The target is the enamine deaminase RidA from a Rhodospirillaceae bacterium.

Target sequence: MTKFFNPEGVTPPVAAYTHAALVPAGAELLFISGQLGIKPDGDLGDGIEEQAEWAYRNIAAILASEGLSPADLVKMQMFLTDRAYRAPAGEARQKVFGDAKPTSTLLIVAGLAAPEFLIEVEGIAARPA

Starting antibody Fv, with each chain numbered sequentially: VH: QVQLQESGPGLVAPSQSLSITCTVSGFPLRVYKVNWVRQPPGKGLEWLGMINENGKTSYNSALKSRLSISKDNSKSQVFLKMNSLHTDDTARYYCARTDFGSLAYWGQGTTVTVSS VL: DIVLTQSPASLSASVGETVTITCRASGNIGDKLAWYQQKQGKSPQLLVYYASDLEDGVPSRFSGSGSGTQYSLKINSLQPDDFGSYYCQHSGSPRTFGGGTKLEIK

All structures and effects on binding described here come from computational prediction, not from laboratory measurement.

The first trial introduces G101R in heavy-chain CDR-H3, where the glycine has no stable contact with the target. The variant ranks lower than its parent, the starting design, and is discarded. It cannot be placed on the target with confidence. The loop may need glycine's small size or flexibility, although the contacts do not establish this.

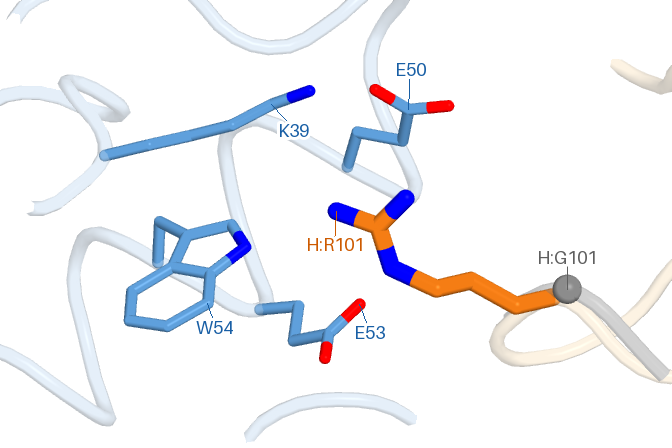
Heavy-chain G101R, overlaid on the parent's pose near target K39, E50, E53 and W54, with the old side chain gray, the new one orange and target residues blue. Only one of the repeated predictions is pictured each time, with dashes for its possible hydrogen bonds; the discussion ignores those that don't recur across predictions.

Trial 2 tests heavy-chain E53Y in CDR-H2. The glutamate rests against target G47 and hydrogen-bonds to the backbone of I48, but lies close to the like-charged D46. The result is a large predicted loss, and the parent is retained. No reliable binding mode emerges. In this parent, the backbone hydrogen bond may be worth more than relief from the repulsion.

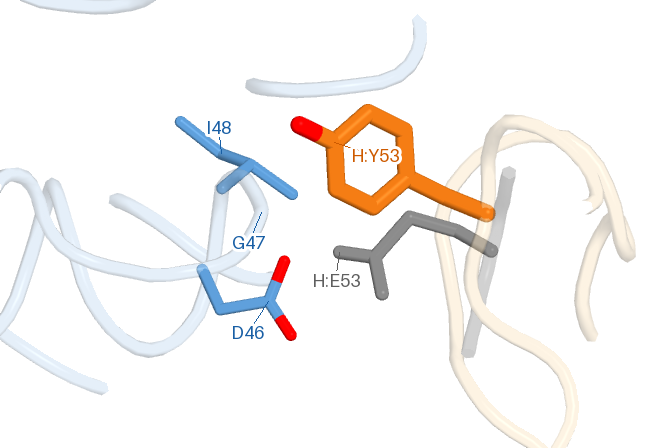
Heavy-chain E53Y with target D46, G47 and I48.

In trial 3, Y32M replaces a heavy-chain CDR-H1 tyrosine that packs against target E49 and P88. The modelled interaction gets stronger, and the variant becomes the parent. Methionine keeps both contacts, while heavy-chain P28 now reaches target A84 and P88, and heavy-chain V31 reaches I48. Heavy-chain D99 no longer sits near the like-charged target E49, though heavy-chain F100 loses target E91 and heavy-chain E53 loses its backbone hydrogen bond. The slimmer, flexible side chain probably lets CDR-H1 settle more closely against the helices.

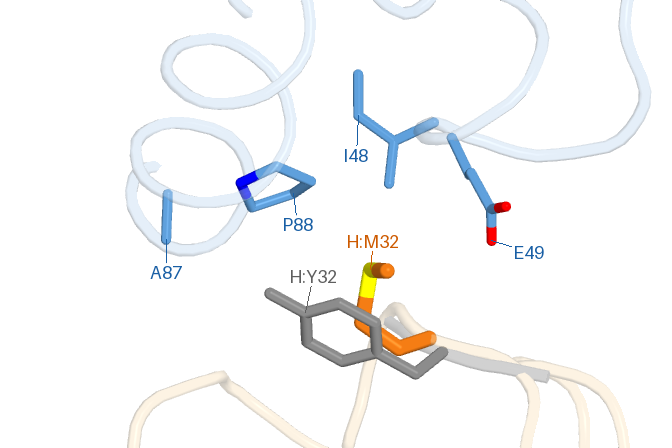
Heavy-chain Y32M with target I48, E49, A87 and P88.

Trial 4 enlarges a CDR-H3 ring through heavy-chain F100W. The phenylalanine lies against target E53, A92, K95 and V96. This variant is predicted to bind more weakly and is dropped. Tryptophan reaches target R57 but gives up A92, and heavy-chain T98 loses a hydrogen bond to target E49. The larger ring seems to fit this patch less well.

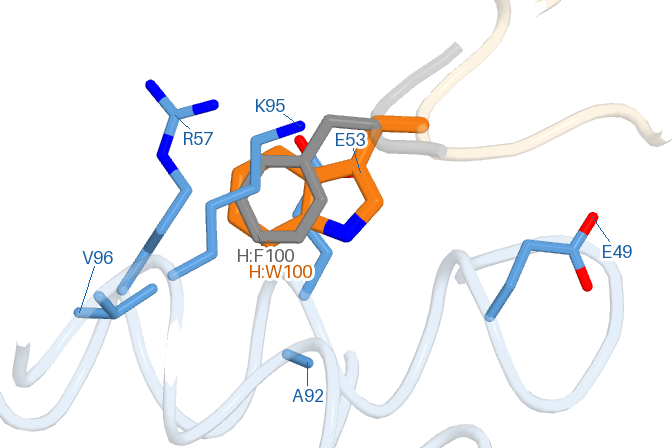
Heavy-chain F100W with target E49, E53, R57, A92, K95 and V96.

Heavy-chain R30, in CDR-H1, forms a salt bridge with target D82, and trial 5 changes it to lysine (R30K). The variant ranks far lower, leaving the parent in place. Its position on the target is uncertain. Positive charge alone appears insufficient, perhaps because arginine reaches farther and can offer a carboxylate two hydrogen bonds at once.

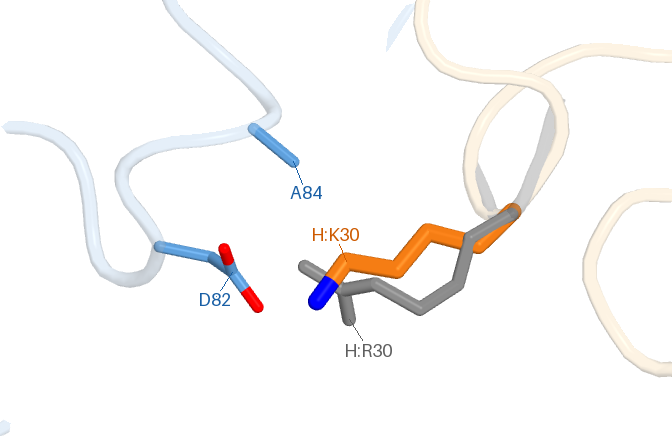
Heavy-chain R30K with target D82 and A84.

Trial 6 makes light-chain Y50F in CDR-L2, removing the hydroxyl from a tyrosine that hydrogen-bonds to target E53 and packs against both E53 and R57. A predicted loss follows, and the mutation is set aside. Phenylalanine only grazes those residues. Light-chain D53 gains a salt bridge with target R57, while heavy-chain P28 loses target P88. The hydroxyl likely helps hold the ring against the helix.

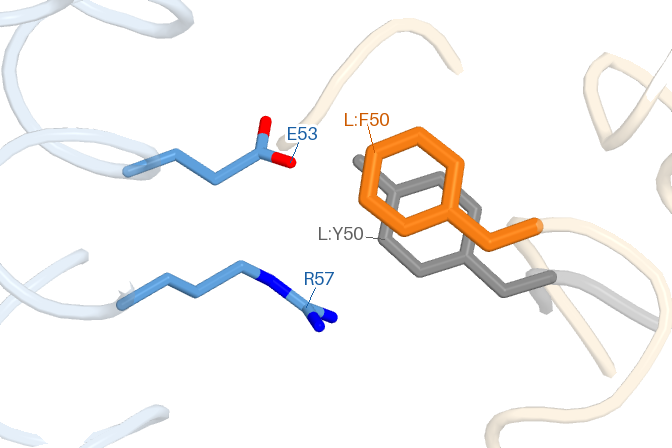
Light-chain Y50F with target E53 and R57.

Trial 7 returns to the arginine paired with target D82, this time with heavy-chain R30H. The variant is predicted to bind much more weakly and is not kept. As with lysine, no dependable placement is found. Histidine is shorter and mostly neutral, so both substitutions suggest that this salt bridge needs arginine's reach and geometry.

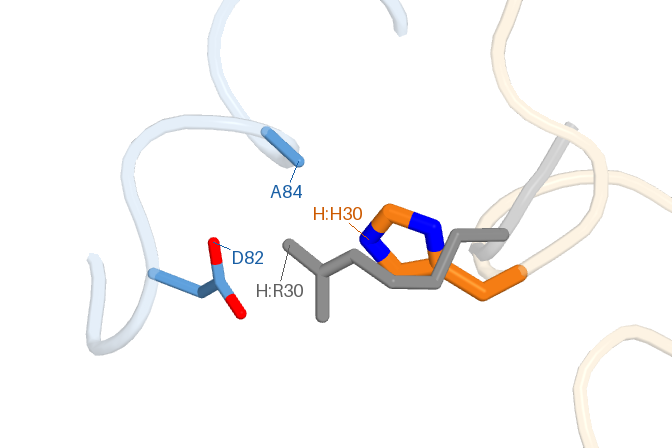
Heavy-chain R30H with target D82 and A84.

In trial 8, light-chain Y49V shortens a framework residue that lies against target K95. The modelled interaction gets weaker, so the parent stands. Valine makes no lasting target contact. The backbones of heavy-chain F100 and G101 gain hydrogen bonds to target E49, but heavy-chain D99 again approaches that like charge. Valine is probably too short to cover the lysine's hydrocarbon stem.

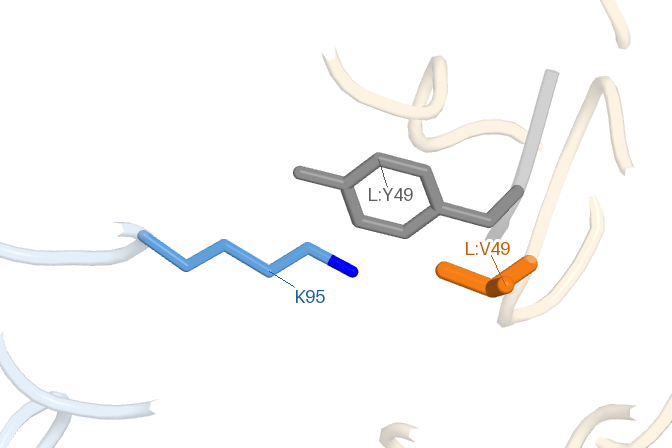
Light-chain Y49V with target K95.

Trial 9 applies heavy-chain E53Y to the parent carrying Y32M. Here the glutamate's only notable interaction is its proximity to the like-charged target D46. The variant ranks higher and is carried forward. Tyrosine hydrogen-bonds to D46 and packs against D46 and G47. Heavy-chain K33 trades its hydrogen bond to the target D46 backbone for contacts with E49, and heavy-chain P28 gains target A87. The contrast with trial 2 plausibly reflects the parent: after Y32M, the glutamate has no backbone hydrogen bond left to lose, so replacing it mainly removes repulsion and adds contact.

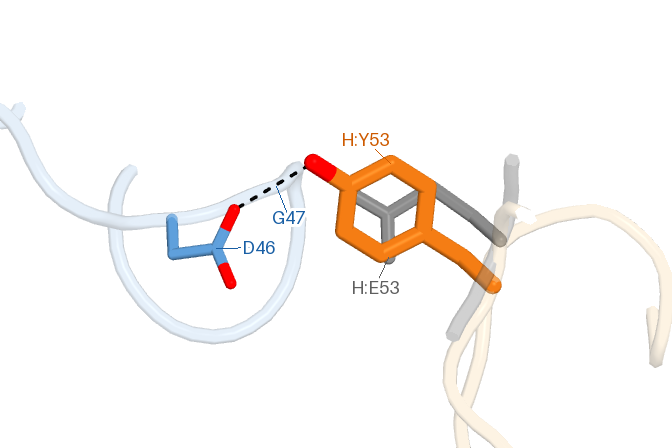
Heavy-chain E53Y with target D46 and G47.

Trial 10 repeats heavy-chain G101R on the updated parent, whose glycine still has no persistent target contact. The predicted loss is large, and glycine stays. Once more the complex cannot be modelled with confidence. A poor fit for a long side chain in this loop would account for both results, but no specific clash is identified.

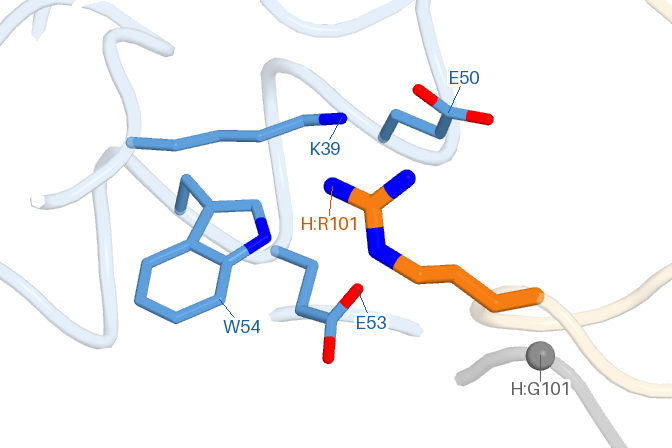
Heavy-chain G101R with target K39, E50, E53 and W54.

Trial 11 examines heavy-chain F100R, at a ring that now touches target E53, R57, A92, K95 and V96. The modelled interaction becomes much weaker, and the mutation is rejected. The variant has no well-defined binding mode. Arginine would probably cover the nonpolar A92 and V96 poorly while bringing positive charge near R57 and K95.

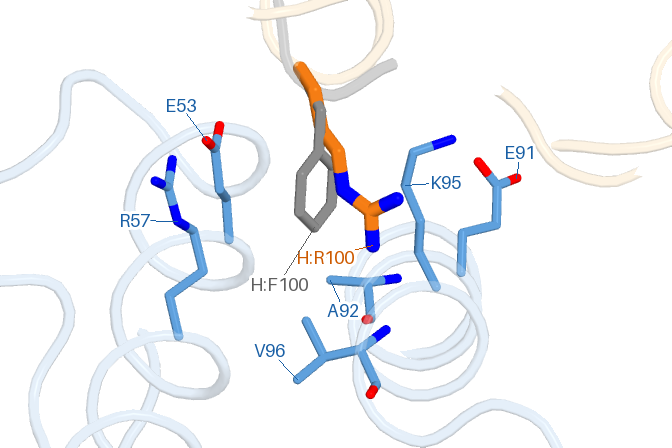
Heavy-chain F100R, overlaid on the parent's pose, with target E53, R57, E91, A92, K95 and V96.

Trial 12 reverses a CDR-H3 charge with heavy-chain D99R. The aspartate packs against target K95 and forms a salt bridge with it, but also sits near the like-charged E91. The variant ranks far below the parent, which is retained. Its placement is unreliable, so the cause is uncertain. Arginine may simply exchange repulsion from E91 for repulsion from K95.

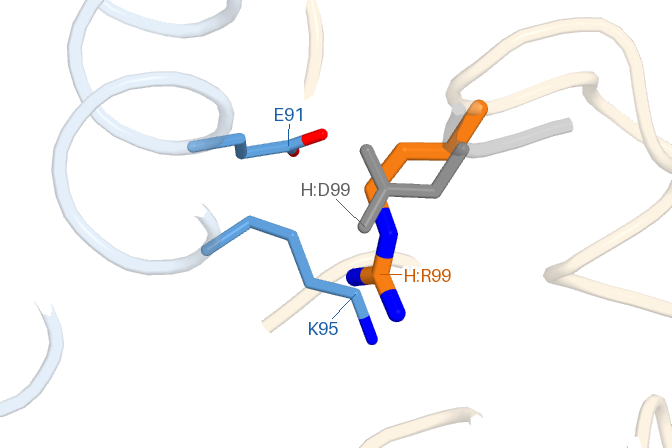
Heavy-chain D99R with target E91 and K95.

Heavy-chain F100W is tested again in trial 13, with the phenylalanine contacting target E53, R57, A92, K95 and V96. The outcome is a predicted loss, and phenylalanine remains. Tryptophan keeps every contact except A92, while heavy-chain D99 stops packing against target K95 and light-chain Y50 against target R57. As in trial 4, the extra bulk appears to pull the ring off A92 and disturb its neighbors.

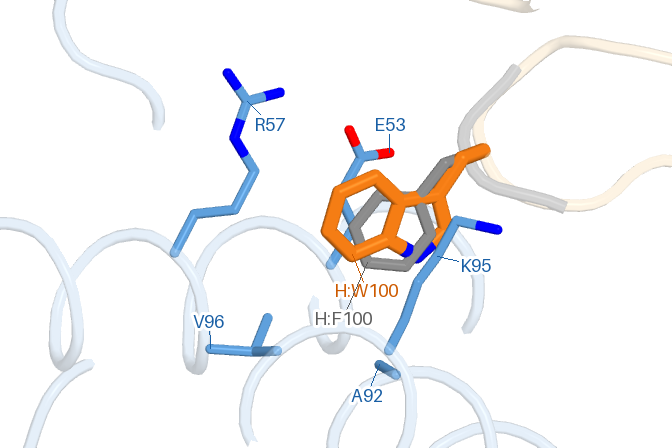
Heavy-chain F100W with target E53, R57, A92, K95 and V96.

Trial 14 makes heavy-chain D99W, replacing the aspartate that pairs with target K95 and lies close to E91. The variant is predicted to bind more tightly and becomes the parent. Tryptophan packs against target E49, P88, E91 and A92. CDR-H1 also shifts: heavy-chain F27 gains target A87 and P88, V31 trades A84 for P88, and P28 loses A84 and P88. Given the arginine result, the salt bridge seems expendable when a broad, neutral ring removes the repulsion and supplies new packing.

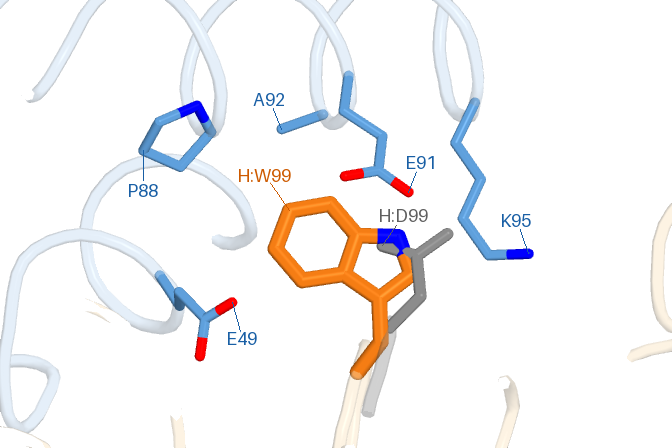
Heavy-chain D99W with target E49, P88, E91, A92 and K95.

The best design overall carries heavy-chain Y32M, E53Y and D99W. It ranks far higher than the starting design, and its interface is predicted with confidence.

Final sequence: VH: QVQLQESGPGLVAPSQSLSITCTVSGFPLRVMKVNWVRQPPGKGLEWLGMINYNGKTSYNSALKSRLSISKDNSKSQVFLKMNSLHTDDTARYYCARTWFGSLAYWGQGTTVTVSS VL: DIVLTQSPASLSASVGETVTITCRASGNIGDKLAWYQQKQGKSPQLLVYYASDLEDGVPSRFSGSGSGTQYSLKINSLQPDDFGSYYCQHSGSPRTFGGGTKLEIK

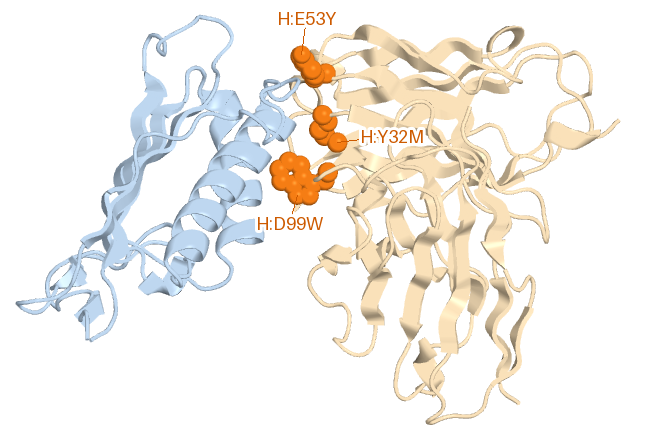
The final complex, with the target pale blue, the binder pale orange and side chains that differ from the start shown as orange spheres.

Against this target, the predictions favor neutral packing on the helical surface, surrounded by specific polar pairs. Heavy-chain W99 and F100 cover the center, around target P88, A92 and V96, with heavy-chain F27, P28 and V31 alongside. Methionine is preferred to tyrosine at heavy-chain 32, perhaps indirectly, since it is not among the final contacts.

Around this center, the favored residues are arginine at heavy-chain 30 for target D82 and tyrosines at light-chain 49 and 50 for target K95 and E53. Tyrosine at heavy-chain 53 suits target D46, though it helps only with Y32M present. Further salt bridges, not tested by mutation, link heavy-chain K33 to target D46 and E50, heavy-chain R97 to target E49 and E91, and light-chain E55 to target K95.

The predictions disfavor arginine at heavy-chain 99, 100 or 101, despite the many acidic target residues nearby. They also argue against enlarging heavy-chain F100, substituting lysine or histidine for heavy-chain R30, and trimming either light-chain tyrosine.